The target is the mitochondrial single-stranded DNA-binding protein of the whitefly Bemisia tabaci: MFSQTVYNLISKGRPCFRNQFVRSFCSPVGSNVEKSINEVRLLGRVGAEPEKRGSEEHPVVTFQLATDTSYRNSAGEITQKTEWHRIAVFRPKLRDTVYDYLQKGKRVYVAGRISYGSMTTESGSTVNLCSIIADDIIFLHS

The starting binder is a nanobody: QVQLQESGGGLVQAGGSLRLSCAASGSRYNFDYMGWYRQAPGKQREFVAISIDGSTRYAGSVKGRFTISRDNAKNTVYLQMNSLEPEDTAVYYCNVGFFNFNYWGQGTQVTVSA

The site is a set of strands and loops. A stretch from target E51 to V60 offers charged side chains and exposed backbone around G54. Nearby, target R86 sits beside the nonpolar A88 and F90, while M119, V127 and L129 form another greasy patch. Numbering runs sequentially along each chain, without an antibody scheme.

The effect of each mutation is inferred from predictions of the complex, so structures and outcomes alike are computed rather than measured. Each round builds on the best design so far, called the reference, which is initially the starting nanobody.

Round 1 changes S to T at position 27, I to S at position 50 and Y to H at position 103. The result is a far poorer predicted binder. In the reference, binder S27 in CDR1 hydrogen-bonds to the backbone of target G54, I50 in CDR2 rests against target M119, and Y103 in CDR3 hydrogen-bonds to target S55. The variant cannot be placed reliably, so the fate of those contacts is unknown.

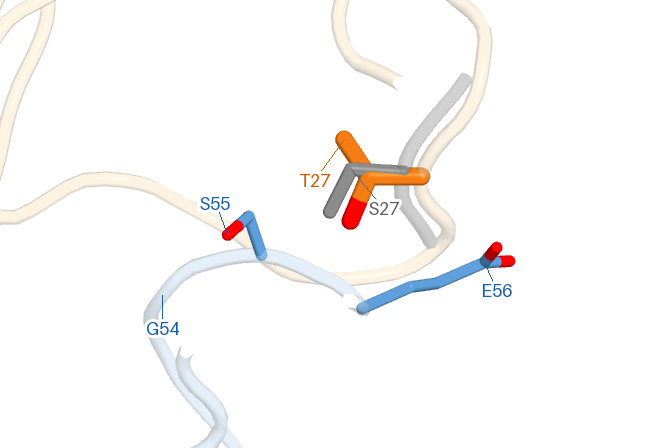
S to T at position 27, overlaid on the reference pose near target G54, S55 and E56, with the old side chain gray, the new one orange and the target residues blue. Only one of the repeated predictions is pictured each time, with dashes for its possible hydrogen bonds; the text counts only contacts that most of the models share.

Round 2 works within CDR3: F to L at position 98, F to L at position 99 and N to H at position 100. These are expected to hurt. Binder F98 lies against target G54, S55 and H58, F99 nestles among target V60, R86, A88, F90 and S131, and N100 has no steady partner. Leucine may cover these surfaces less well than a ring, though the new pose is uncertain.

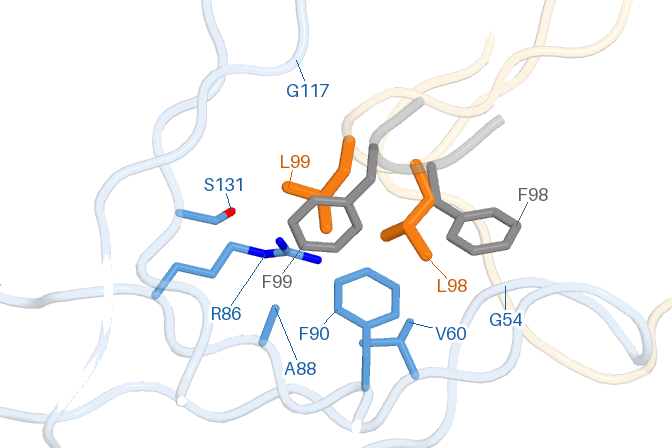
F to L at positions 98 and 99, with target G54, V60, R86, A88 and F90.

In round 3, I to Y at position 52 joins F to Q at position 98, and the modelled interface deteriorates sharply. Binder I52 in CDR2 originally touches target V127. No dependable pose emerges, but tyrosine could crowd that spot, and flexible, polar glutamine may be a poor substitute for the flat ring at 98.

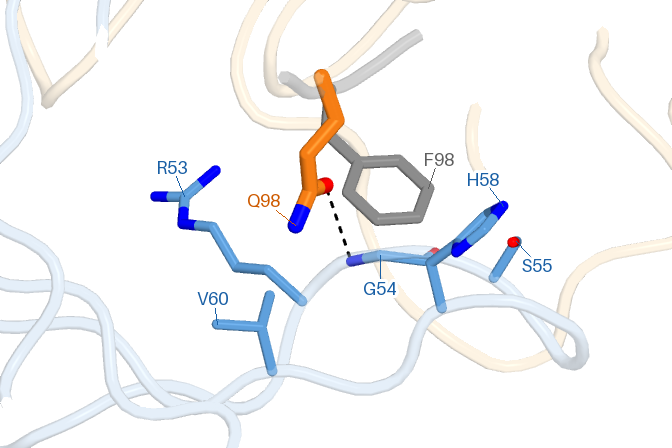
F to Q at position 98, with target R53, G54, S55, H58 and V60.

Round 4 tries N to S at position 30 and N to G at position 100, giving a poorer predicted binder. Binder N30 in CDR1 bonds to target G54 backbone to backbone, which serine could in principle do too. Glycine might loosen CDR3, but without a trustworthy pose the contacts cannot explain the loss.

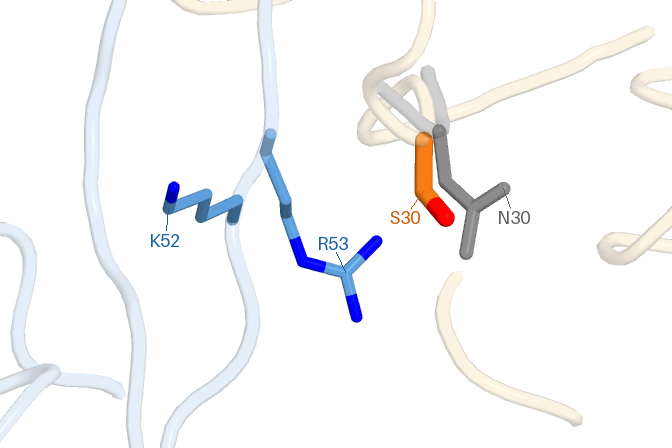
N to S at position 30, with target K52 and R53.

Round 5 pairs Y to R at position 33 with F to M at position 101, and is expected to hurt badly. Both mutations remove contacting rings: binder Y33 in CDR1 sits on target M119, and F101 in CDR3 on target H58. The variant's placement is unresolved, though a charged arginine plausibly suits the greasy patch poorly.

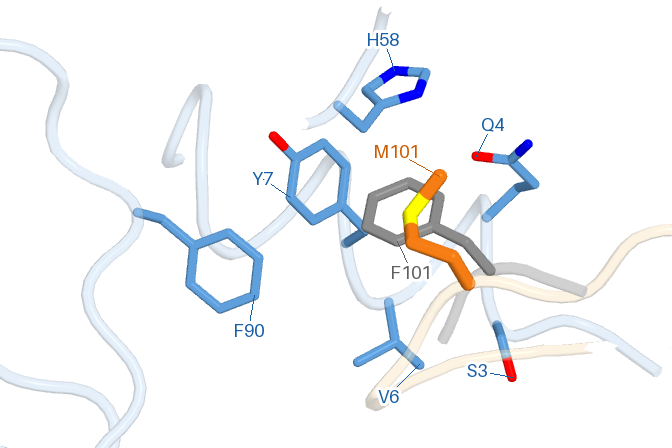
F to M at position 101, with target V6, Y7, H58 and F90.

With F to L at position 98 and Y to R at position 103, round 6 yields a much poorer predicted binder. The original residues both meet target S55, one by packing and one by a hydrogen bond. Changing them together may undermine CDR3's hold on that loop, although there is no reliable pose to check.

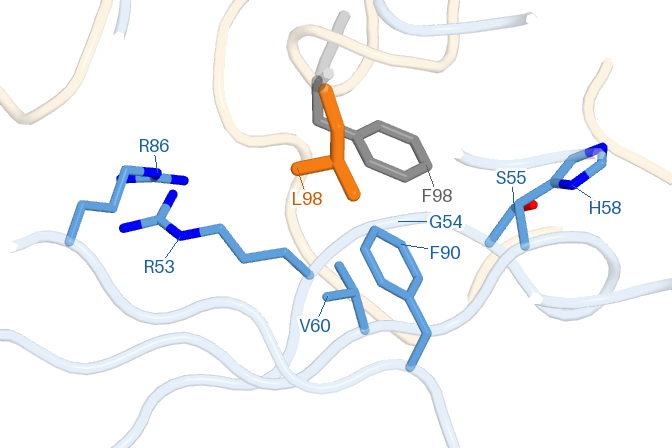
F to L at position 98, with target G54, S55, H58 and V60.

Round 7 brings S to D at position 27 and Y to I at position 33. The modelled interface fares about the same, and the reference stays. Binder D27 lies against target E56 despite their like charges, I33 gives up tyrosine's contact with target M119, and binder F98 loses touch with target S55. Apparently neither original side chain is indispensable.

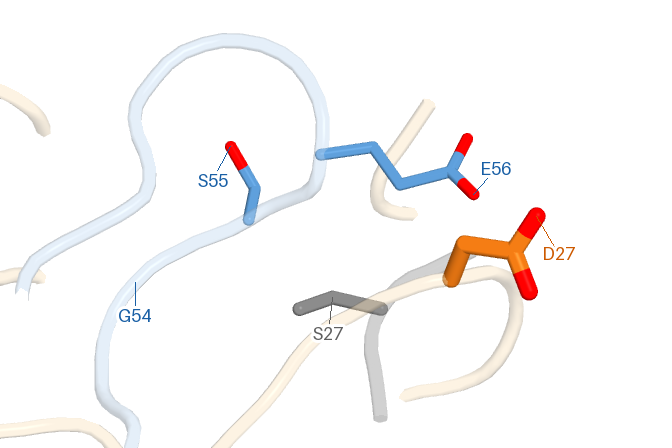
S to D at position 27, with target G54, S55 and E56.

Round 8 combines Y to F at position 29, I to L at position 50 and F to L at position 101. The modelled interface deteriorates severely. Binder Y29 in CDR1 originally spreads over target K52 through S55 and P59, while I50 and F101 meet target M119 and H58. These chemically mild swaps leave no convincing pose, and none can be singled out.

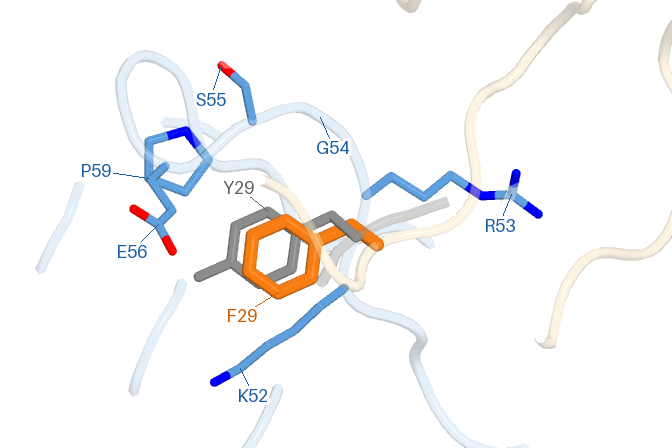
Y to F at position 29, overlaid on the reference pose beside target K52 through E56 and P59.

Round 9, N to T at position 100 and Y to F at position 103, is expected to hurt. Phenylalanine lacks the hydroxyl that likely supplies binder Y103's hydrogen bond to target S55. That is one possible cause, but the pose is uncertain and threonine could also alter CDR3's shape.

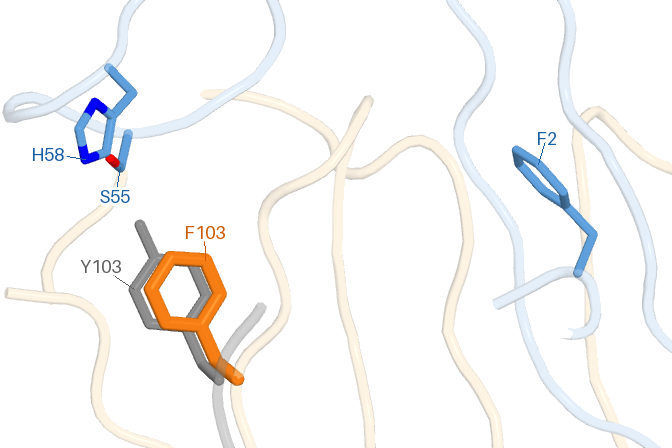
Y to F at position 103, with target F2, S55 and H58.

Round 10 makes R to I at position 28 and F to W at position 98, and the modelled interface improves. Binder W98 keeps the packing against target G54, S55 and H58 and adds a hydrogen bond to the H58 backbone, consistent with tryptophan's ring NH. In CDR1, I28 just grazes target G54 and S55, where arginine had no steady contact. Binder S27 and Y29 now reach target E56, though S27 loses its bond to target G54. The tryptophan is a plausible source of the gain, but is not tested alone. Both mutations enter the reference.

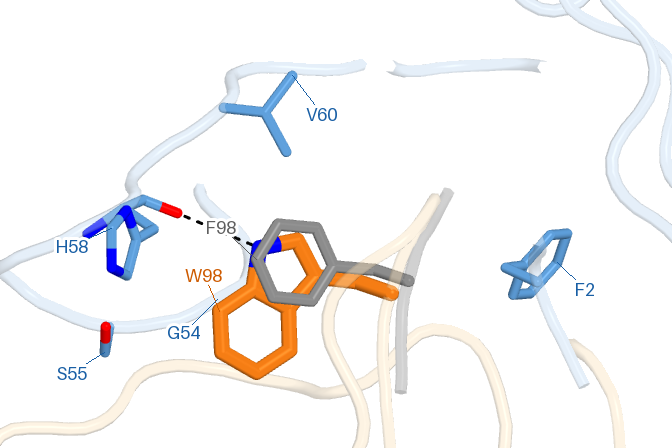
F to W at position 98, with target G54, S55, H58 and V60.

In round 11, S to Y at position 27 and Y to H at position 29 produce a far poorer predicted binder. Binder S27 sits close against target E56, and Y29 covers target K52 through E56. Added bulk at 27 or a smaller ring at 29 could spoil this fit, but the variant cannot be positioned with confidence.

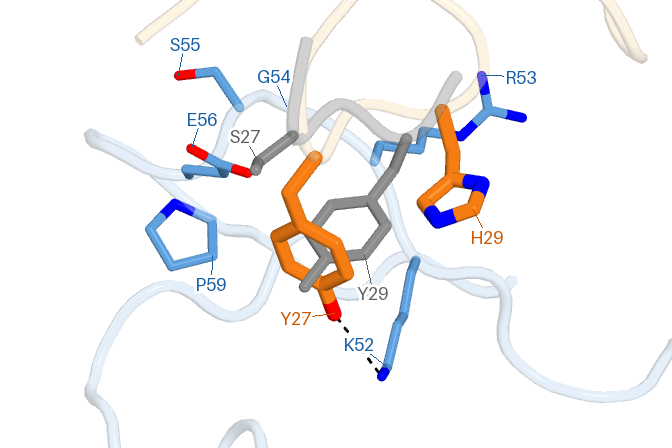
S to Y at position 27 and Y to H at position 29, with target K52 through E56 and P59.

Round 12 introduces N to Q at position 100 and F to M at position 101, which are expected to hurt greatly. Of the two original residues, only F101 steadily touches the target, at H58. The new pose is unclear, but losing that ring or disturbing the CDR3 turn could be responsible.

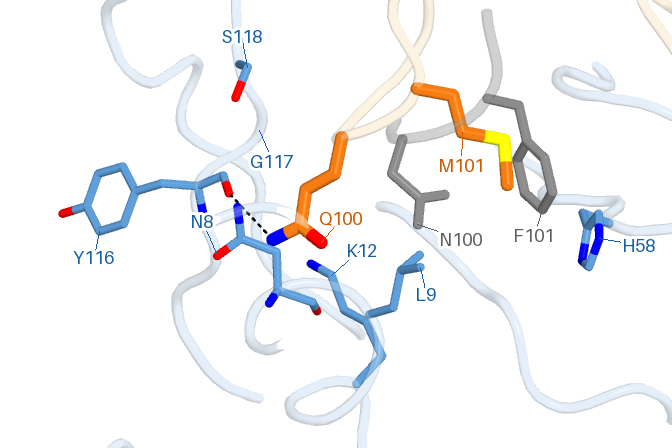
N to Q at position 100 and F to M at position 101, with target H58, Y116, G117 and S118.

Round 13 changes Y to D at position 29 and D to T at position 32. The modelled interface deteriorates steeply. Aspartate cannot offer tyrosine's broad surface, and threonine cannot reproduce the salt bridges from binder D32 in CDR1 to target R53 and R86. With no credible pose, either loss may matter.

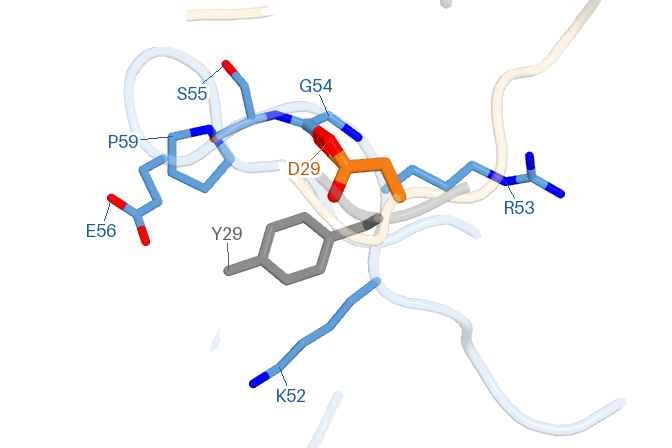
Y to D at position 29, with target K52 through E56 and P59.

Round 14 groups N to E at position 30, R to N at position 57 and F to M at position 101. This is a much poorer predicted binder. In the reference, N30 bonds to the backbone of target G54, R57 in CDR2 leans on target V127, and F101 meets target H58. The variant has no reliable placement, so the cause stays open.

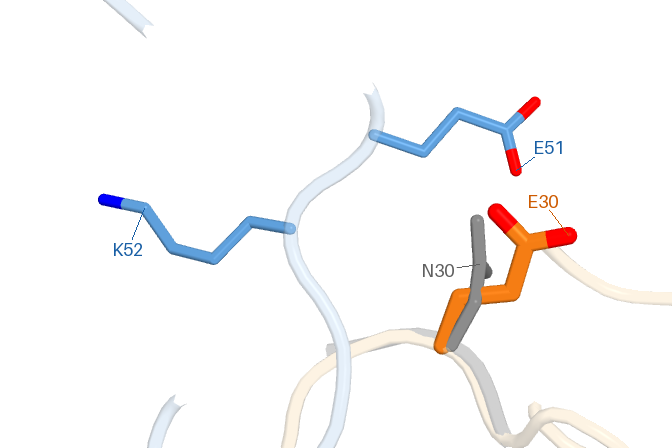
N to E at position 30, with target E51 and K52.

Round 15, Y to F at position 29 with N to L at position 100, is expected to hurt substantially. Yet binder F29 keeps tyrosine's contacts and adds target P59, L100 finds target V6, and binder N30 gains packing against target R53. The contacts do not explain this result.

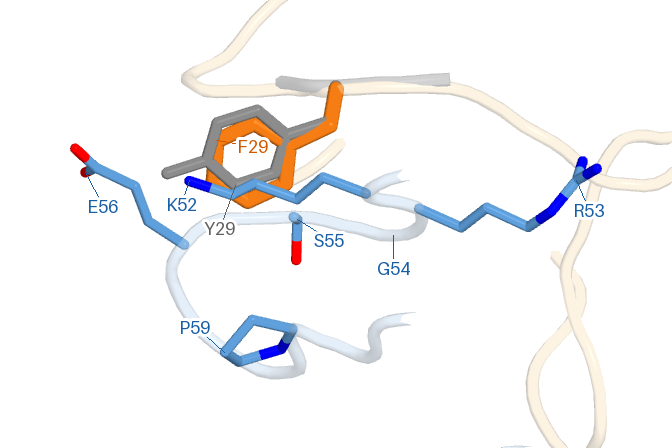
Y to F at position 29, with target K52 through E56 and P59.

Round 16 combines Y to W at position 29, I to V at position 52 and N to K at position 102, giving a better predicted binder. Binder W29 retains the backbone bond to target G54 and extends its coverage to P59, while I28 settles against target S55. In CDR3, K102 hydrogen-bonds to the backbone of target S118 and lies along M119, where the shorter asparagine had no steady contact. Binder V52 gives up isoleucine's packing on target L129 and only brushes V127. The larger ring and longer lysine may outweigh that loss. All three mutations carry forward.

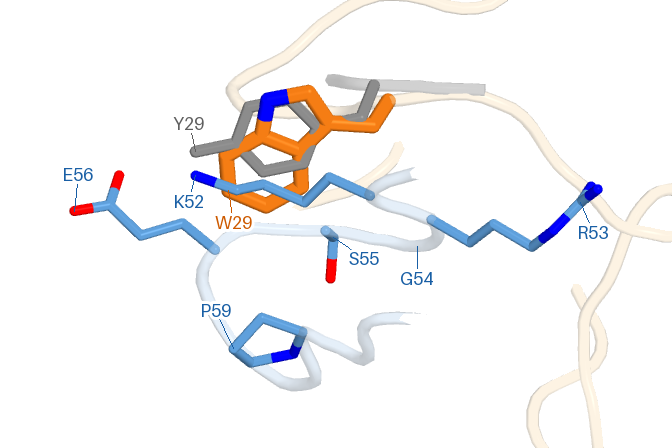
Y to W at position 29, with target K52 through E56 and P59.

Round 17 makes W to Y at position 29, N to S at position 30 and W to F at position 98, and the modelled interface deteriorates. Binder Y29 no longer reaches target P59, and F98 loses both target S55 and the hydrogen bond to H58. Binder S30 adds a bond to the backbone of target K52, and I28 gains target G54, but these apparently do not make up for the tryptophans.

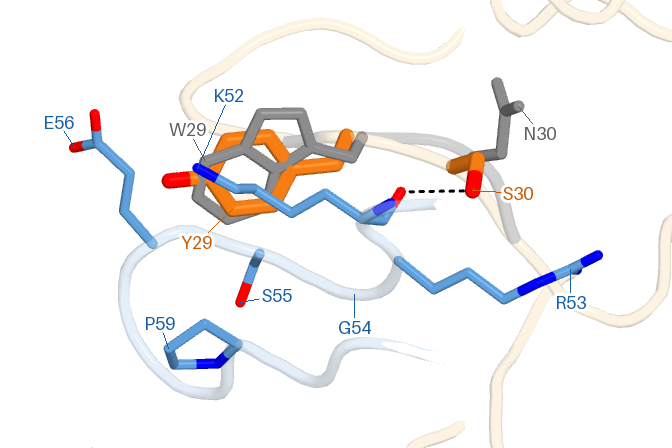
W to Y at position 29 and N to S at position 30, with target K52 through E56 and P59.

Round 18 pairs D to L at position 32 with G to R at position 54, and is expected to help. Binder L32 rests against target R86, giving up aspartate's salt bridges and its contact with target L129. In CDR2, the new R54 forms a salt bridge with target E51, where glycine had no partner. Binder D53 now pairs with target R86 and hydrogen-bonds to Q64, and binder V52 meets target L129, while binder S27 lets go of target E56. Charge pairing seems to shift from CDR1 to CDR2, which may be why leucine is tolerated. Both mutations are kept.

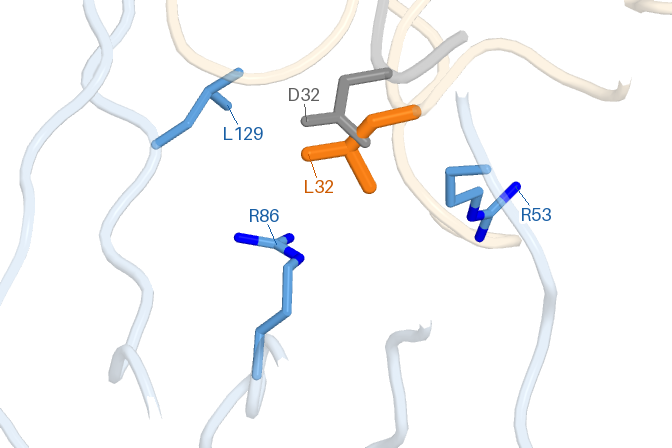
D to L at position 32, with target R53, R86 and L129.

That design is the best overall, a far better predicted binder than the start, with a confidently modelled interface. It carries I28, W29, L32, V52, R54, W98 and K102: QVQLQESGGGLVQAGGSLRLSCAASGSIWNFLYMGWYRQAPGKQREFVAISVDRSTRYAGSVKGRFTISRDNAKNTVYLQMNSLEPEDTAVYYCNVGWFNFKYWGQGTQVTVSA

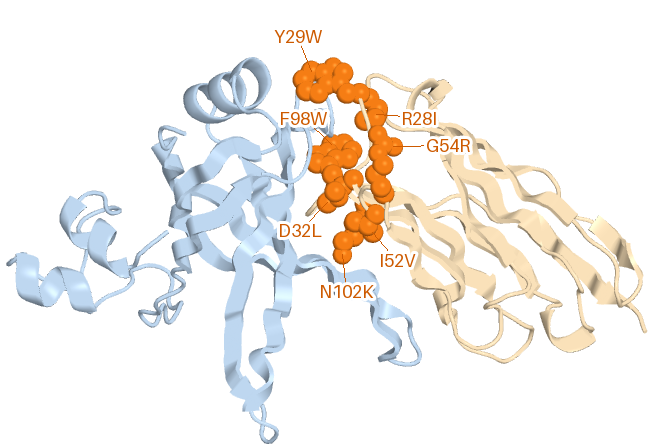
The final complex, with the target pale blue, the binder pale orange and the side chains that differ from the start as orange spheres.

What does this target want? The predictions favor large aromatic side chains against its G54 loop: tryptophan at binder position 29 for broad coverage, and at 98 for packing plus a hydrogen bond. The backbone of binder residues 29 to 31 bonds to target R53 and G54. Binder F99 fills the patch around target V60, A88 and F90, and F101 rests on target H58.

Elsewhere, they favor matching the local chemistry. Binder Y33, Y37, F47, I50 and V52 supply nonpolar surface for target M119, V127 and L129, and a long lysine at 102 reaches the backbone of target S118. An acid at binder 53 pairs with target R53 and R86, and a base at binder 54 pairs with target E51.

The predictions argue against shrinking the rings at binder positions 29, 98, 99 and 101. Every variant that replaces binder N100 or Y103 also fares worse, even though N100 has no steady target contact. Because the mutations always come in groups, these preferences describe combinations more securely than any single residue.